# Antibody Fv design against a glutaredoxin domain

Target, a glutaredoxin domain-containing protein from unclassified Candidatus Peregrinibacteria: MHTCLTMPTFDLYCFPHCVDCEMLKEELRRRKIPFSNHDVSSSAAELTSMKVLTEGIVHFPVLVVDKDTEHIRVAAGLEDAKWLL

Starting Fv, heavy and light variable domains: VH: DVQLQESGPSLVKPSQTLSLTCSVTGDSIDDNAWSWIRKFPGNRLEYMGYVYVEDINFYNPSLKSRISITRDTSKNQYYLDLNSVTTEDTATYYCANHNFDYWGQGTLVTVSA VL: DIVLTQSPATLSVTPGNSVSLSCRASQSILEVLHWYQQKSHESPRLLIKYADELESGIPSRFRGRGRGTRFRLSINSVETEDFGMYFCQQGVKQPSTFGGGTKLEIK

The predicted pose of the binder on its target:
Amino acid sequence: MHTCLTMPTFDLYCFPHCVDCEMLKEELRRRKIPFSNHDVSSSAAELTSMKVLTEGIVHFPVLVVDKDTEHIRVAAGLEDAKWLL
Amino acid sequence: DVQLQESGPSLVKPSQTLSLTCSVTGDSIDDNAWSWIRKFPGNRLEYMGYVYVEDINFYNPSLKSRISITRDTSKNQYYLDLNSVTTEDTATYYCANHNFDYWGQGTLVTVSA
Amino acid sequence: DIVLTQSPATLSVTPGNSVSLSCRASQSILEVLHWYQQKSHESPRLLIKYADELESGIPSRFRGRGRGTRFRLSINSVETEDFGMYFCQQGVKQPSTFGGGTKLEIK
Repeated sequence: MHTCLTMPTFDLYCFPHCVDCEMLKEELRRRKIPFSNHDVSSSAAELTSMKVLTEGIVHFPVLVVDKDTEHIRVAAGLEDAKWLL
Repeated sequence: DVQLQESGPSLVKPSQTLSLTCSVTGDSIDDNAWSWIRKFPGNRLEYMGYVYVEDINFYNPSLKSRISITRDTSKNQYYLDLNSVTTEDTATYYCANHNFDYWGQGTLVTVSA
Repeated sequence: DIVLTQSPATLSVTPGNSVSLSCRASQSILEVLHWYQQKSHESPRLLIKYADELESGIPSRFRGRGRGTRFRLSINSVETEDFGMYFCQQGVKQPSTFGGGTKLEIK
């Protein structure tokens, strides 16, 4: 038996009370997709990491699928992020 | 094309409840979050709050729990109720989507005895 | 609440000249600052989002820049249709707040 399947990982870069971020979180919860939340408003390191992933684009929410893999996918903005789901 | 249109009374007496309707066409309201903003005489804008799905909303604390924003997806409308108004609530009221890239035309509400 | 301070309050300009409007935040708002134009008897119109992203359909003479606490809106070669109120708005912390506005008027 091969147990090679790893579930996709989802990393969300946002700030508290961002409406588009709350909308994306609700979609993730409705689909039962676990995710890691990264608050860029309280961490310069998180903001820097996000900007590297987006190649400088600052448009929230930022959703990253399979971070730290060769299959990484990055979306900036609610509609692009929903497309990754 | 998303379009928003405010409707409701233009004159409200002090202590009454101000009730406004925003009618949305061109998109379903249950796919988005929807806001109310007001503009006072003298050009000061105030964000009042938004409504989204169940239990996800925000009301500006400056309104001291006088505000309620609700929606009716079957009518594709959302609503503002502002209780216990005073003359300080005289303003032009706008509905808008959460990104503020679509706005209603605005409706002037005067609070006067 | 995050206070946005716009200056100047009024800016008089002859069409064809260029102007720059300032918005200063009381604390860092990252790049989550948006600019609106409002002409008399009209709804606000989104010009620029996220400090420097020009909204579709807005003329390229409008340009935004800034991050953190200091932001500017520039209008190169002002046209007669540009006169009106300009507002900045932060979207990083609830409640979202607006600046007091800059009135752009003909000299």

In the starting model, the heavy chain faced the target helix bearing Val19, Asp20, Met23 and Glu26. The light chain met the target's loop residues Phe15, His17 and Val58 to Phe60, along with helical Lys51. Numbering is sequential along each chain and follows no antibody scheme.

Nothing was assayed: all structures and effects on binding were computed. Each round altered the best design so far, called the reference.

## 1. Light Leu30Asn

Light Leu30, in CDR-L1, only grazed the target's Val40, Leu47 and Phe60. With Leu30Asn, predicted engagement with the target faded sharply. The model could not place the variant reliably. A polar amide may be a poor match for these hydrophobic neighbors.

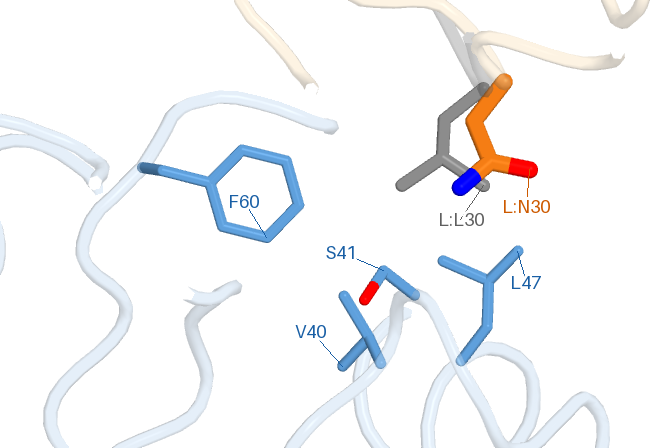
Light Leu30Asn overlaid on the reference pose near Val40, Leu47 and Phe60, with the old side chain gray, the new one orange and target residues blue. Only one of the repeated predictions is pictured each time, with dashes for its possible hydrogen bonds; the text follows the consensus of the predictions, so the two can differ.

## 2. Heavy Tyr52Leu

Heavy Tyr52, in CDR-H2, rested against the target's Met23 and Glu26. In the Tyr52Leu variant, predicted recognition was far poorer than in the reference. No dependable binding geometry emerged. Leucine is hydrophobic too, but probably could not replace a broad ring lying against the helix.

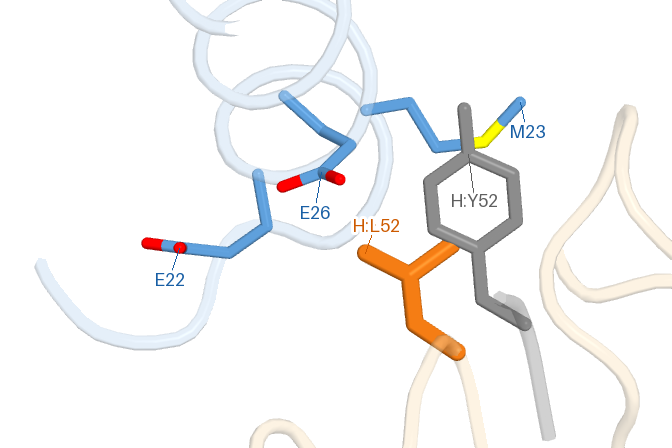
Heavy Tyr52Leu with target Glu22, Met23 and Glu26.

## 3. Heavy Tyr50Ile

Heavy Tyr50, also in CDR-H2, contacted the target's Val19. The model suggested that Tyr50Ile left affinity much lower than before. The variant's position on the target was uncertain. The shorter, branched side chain may have filled the space beside Val19 less well.

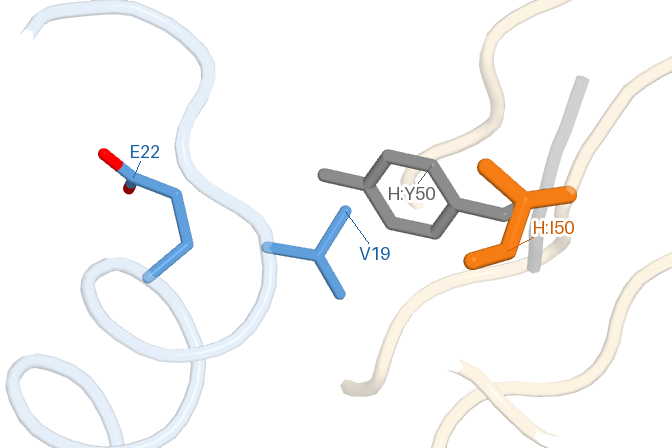
Heavy Tyr50Ile with target Val19 and Glu22.

## 4. Light Glu31Trp

Light Glu31, in CDR-L1, formed a salt bridge with the target's Lys51 and touched Val58. Placed in the reference, Glu31Trp shifted predicted binding very unfavorably. It gave no trustworthy complex. Tryptophan added bulk and removed a negative charge that probably offset the nearness of light framework Arg67 to Lys51.

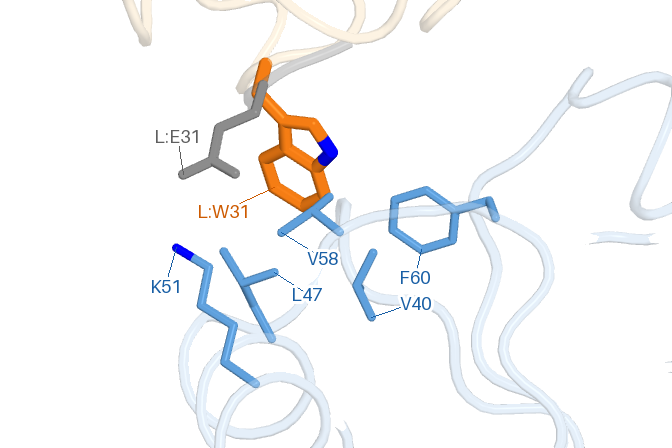
Light Glu31Trp with target Leu47, Lys51, Val58 and Phe60.

## 5. Light Leu30Gly

This change removed the light Leu30 side chain that skimmed the target's Val40, Leu47 and Phe60. Set against the reference, the variant's computed binding was far inferior. Its placement was again unreliable. Together with round 1, this hinted that leucine mattered more than its faint contacts implied, perhaps by shaping CDR-L1.

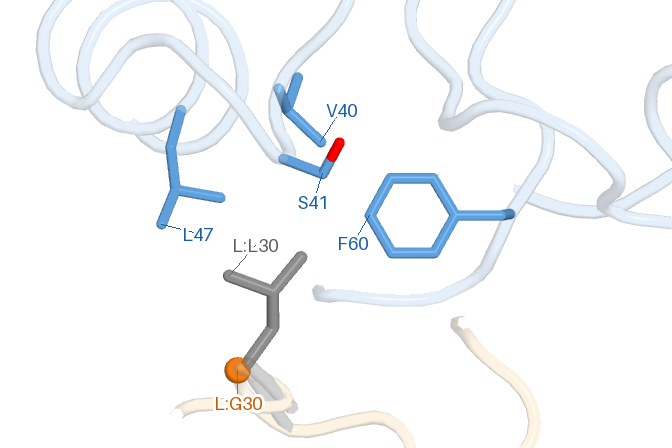
Light Leu30Gly overlaid on the reference pose near target Val40, Leu47 and Phe60.

## 6. Light Leu30Tyr

Here an aromatic ring replaced light Leu30 at the edge of the target's Val40, Leu47 and Phe60. Predicted engagement faded, though less than with asparagine or glycine.

Tyr30 lay against target Leu47 and Val58, but the salt bridge from light Glu31 to Lys51 disappeared, and heavy Ile56 traded target Glu26 for Glu22. The ring seemed to supply useful nonpolar surface while disturbing the surrounding fit.

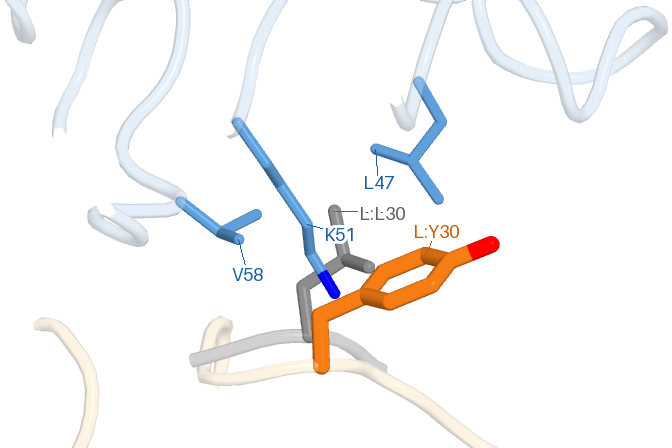
Light Leu30Tyr near target Leu47, Lys51 and Val58, with the old binder overlaid on the new pose.

## 7. Heavy Tyr52Ser

A small polar residue replaced the heavy Tyr52 ring beside the target's Met23 and Glu26. Modelled recognition was much poorer than in the reference. No convincing pose was found. Since neither serine's hydroxyl nor leucine's hydrophobicity sufficed, the position probably needed the ring's size and shape.

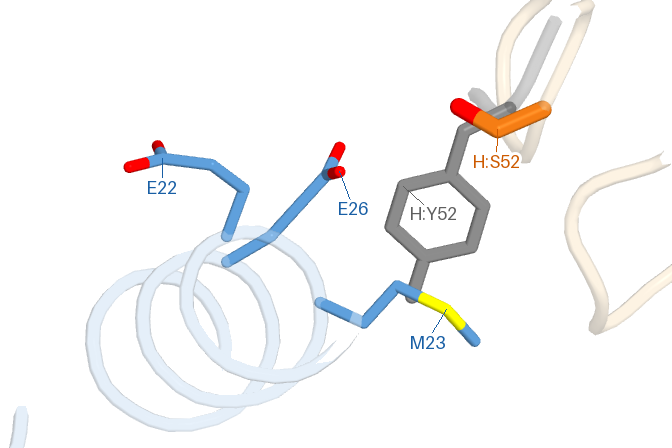
Heavy Tyr52Ser with target Glu22, Met23 and Glu26.

## 8. Light Val32Arg

Light Val32, in CDR-L1, nestled against the target's Phe15 and Phe60. The model put affinity far lower with Val32Arg. It could not settle on a complex. A long, charged side chain would likely be costly to bury beside these aromatic rings.

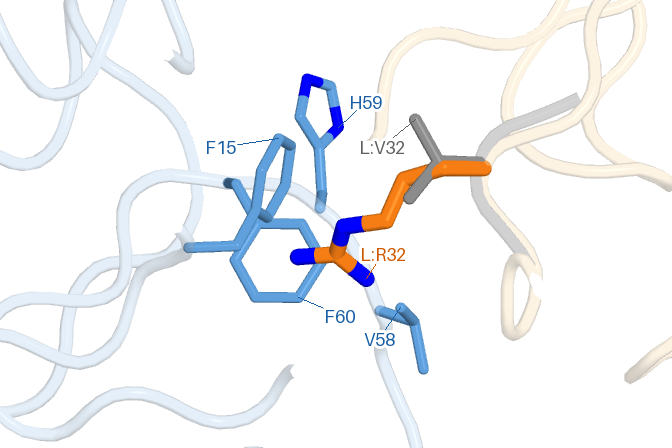
Light Val32Arg overlaid on the reference pose near target Phe15, Val58, His59 and Phe60.

## 9. Light Tyr50Lys

Light Tyr50, in CDR-L2, leaned on the target's His59 and hydrogen-bonded to the backbone of Phe60. Tyr50Lys shifted predicted binding strongly for the worse. The resulting pose was too uncertain to interpret. Flexible lysine presumably could not reproduce a flat ring holding a hydroxyl in position.

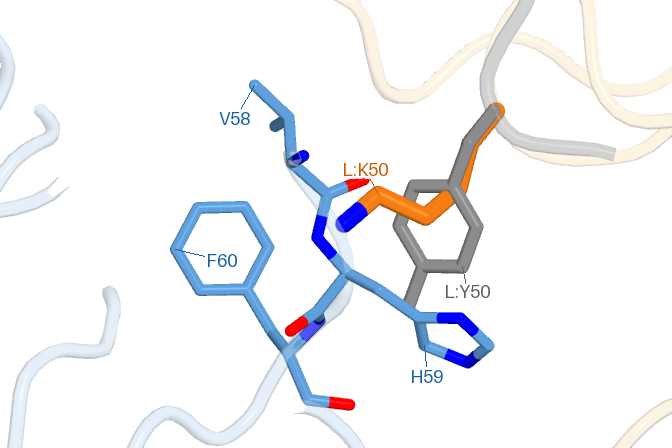
Light Tyr50Lys overlaid on the reference pose near target Val58, His59 and Phe60.

## 10. Heavy Val53Asn

Heavy Val53, in CDR-H2, sat against the target's Glu26. Compared with the reference, the Val53Asn variant's predicted binding was far superior, and it became the new reference.

Both Asn53 and heavy Tyr52 now hydrogen-bonded to Glu26. Heavy Ile56 also reached target Glu22, and light Leu30 reached Ser41. An amide donor probably suited the carboxylate better than valine's methyl groups, though the wider adjustment may have contributed.

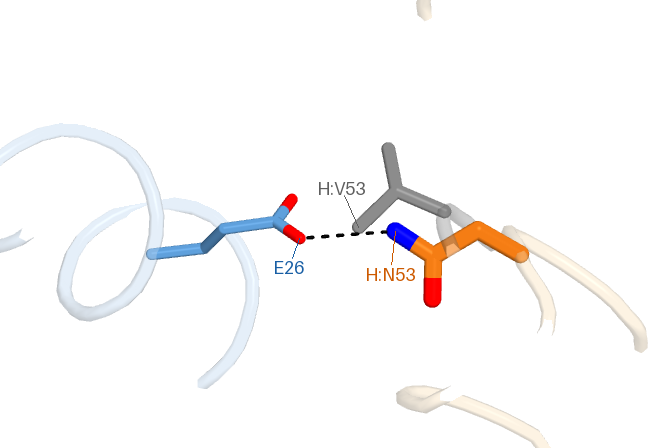
Heavy Val53Asn with target Glu26.

## 11. Heavy Tyr50Ile

The change at heavy Tyr50, next to the target's Val19, was repeated with heavy Asn53 present. Predicted engagement weakened, less steeply than in round 3.

Ile50 still touched Val19, but heavy His98 in CDR-H3 no longer did. In both backgrounds, tyrosine appeared to support a better fit around this valine.

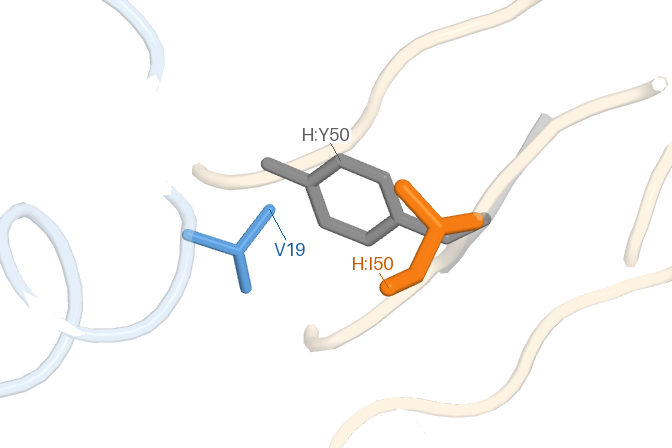
Heavy Tyr50Ile with target Val19.

## 12. Light Gln94Lys

Light Gln94, in CDR-L3, lay against the target's His17. With Gln94Lys, computed recognition was far poorer than in the reference.

Lys94 kept the His17 contact, while heavy Tyr52 lost its hydrogen bond to Glu26. These contacts did not readily explain so large a drop. A positive charge may be unwelcome beside the histidine.

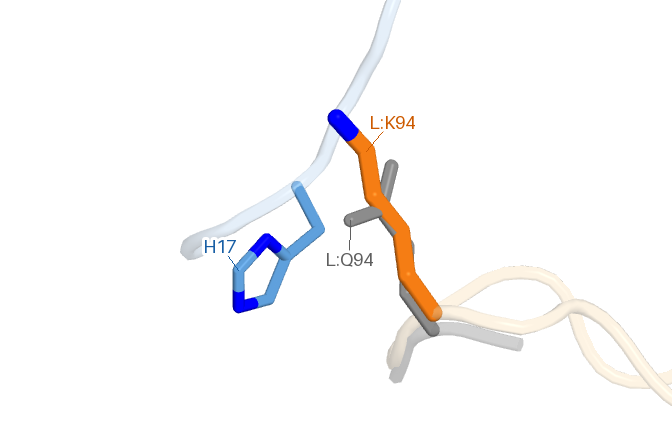
Light Gln94Lys with target His17.

## 13. Light Glu53Gln

Light Glu53, in CDR-L2, touched and hydrogen-bonded to the target's His59. The model suggested that Glu53Gln left affinity higher than before, so the change was carried forward alongside heavy Asn53.

Gln53 kept a hydrogen bond to His59 and added one to the backbone of target Val58. Unlike a carboxylate, an amide can donate to a backbone carbonyl, which plausibly explained the gain. The bond from heavy Tyr52 to Glu26 vanished here too, so its loss alone was unlikely to account for round 12.

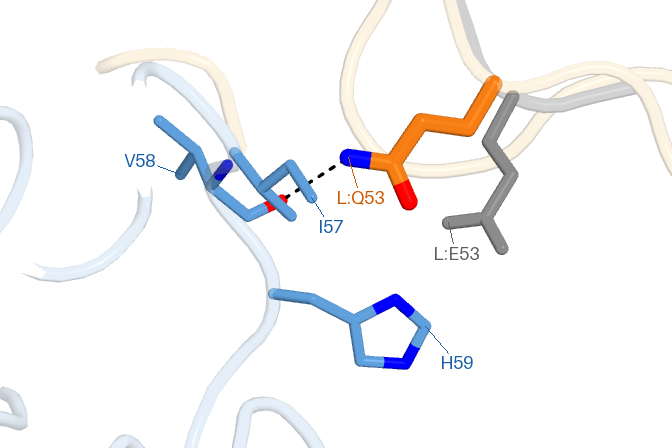
Light Glu53Gln with target Ile57, Val58 and His59.

## 14. Light Tyr50Pro

By now light Tyr50 covered the target's Val58, His59 and Phe60, still bonding to the Phe60 backbone. In the reference, Tyr50Pro moved predicted binding in a strongly unfavorable direction.

Pro50 touched only Val58, and light Gln53 lost its hydrogen bond to His59. As with lysine, losing the ring and hydroxyl was the likely cause. Proline may also have distorted CDR-L2.

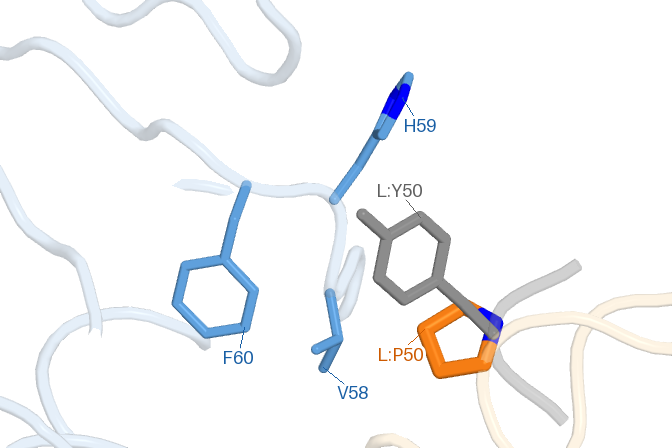
Light Tyr50Pro with target Val58, His59 and Phe60.

## 15. Light Val92Phe

Light Val92, in CDR-L3, contacted the target's Phe15. Against the reference, the Val92Phe variant's modelled binding was superior, and the change was kept.

Phe92 retained the Phe15 contact and extended to target Ser41, which light Leu30 ceased to touch. The larger ring probably filled the space next to Phe15 more completely.

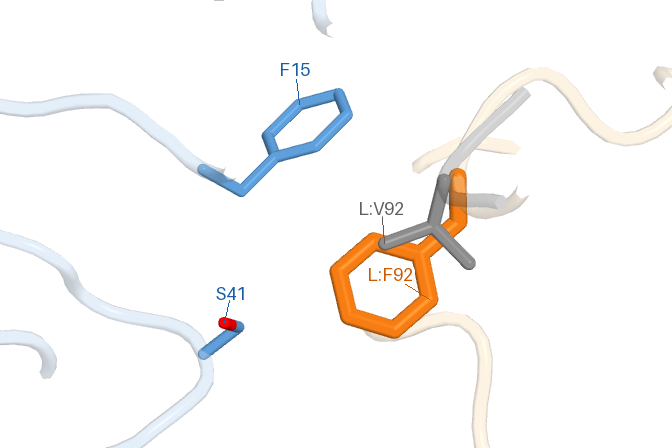
Light Val92Phe with target Phe15 and Ser41.

## The final design and what the target wants

The best design carried heavy Val53Asn + light Glu53Gln + light Val92Phe. Its predicted binding was far better than that of the starting Fv, and its interface was modelled with confidence.

Final sequence: VH: DVQLQESGPSLVKPSQTLSLTCSVTGDSIDDNAWSWIRKFPGNRLEYMGYVYNEDINFYNPSLKSRISITRDTSKNQYYLDLNSVTTEDTATYYCANHNFDYWGQGTLVTVSA VL: DIVLTQSPATLSVTPGNSVSLSCRASQSILEVLHWYQQKSHESPRLLIKYADQLESGIPSRFRGRGRGTRFRLSINSVETEDFGMYFCQQGFKQPSTFGGGTKLEIK

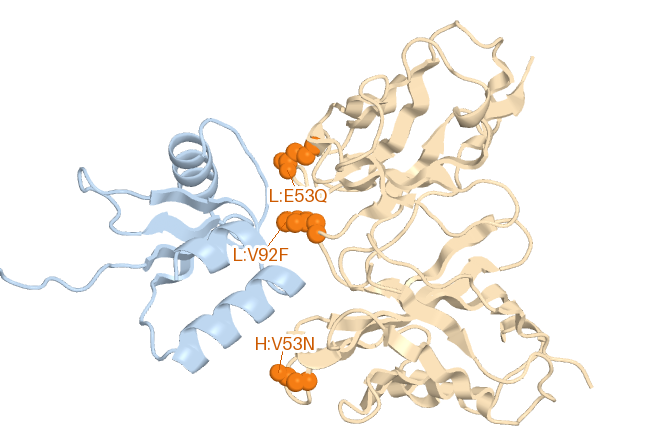
The final complex, with the target pale blue, the binder pale orange and the side chains that differ from the start as orange spheres.

Along the target helix, the predictions favored tyrosines at heavy 50 and 52, covering Val19 and Met23. They also favored asparagine at heavy 53, although its bond to Glu26 was not among the final contacts, leaving the reason for its lasting value uncertain.

Around the target's Phe15 and Phe60, they favored nonpolar side chains sized to the space: leucine at light 30, valine at light 32 and phenylalanine at light 92. The Val58 to Phe60 loop was best met by tyrosine at light 50 and glutamine at light 53, both hydrogen-bonding to its backbone. Glutamate at light 31 suited target Lys51, and neutral glutamine at light 94 suited His17.

The predictions argued against replacing these tyrosines with nonaromatic residues, giving up the Lys51 salt bridge, making light 30 small, polar or bulky, and placing positive charge at light 32, 50 or 94.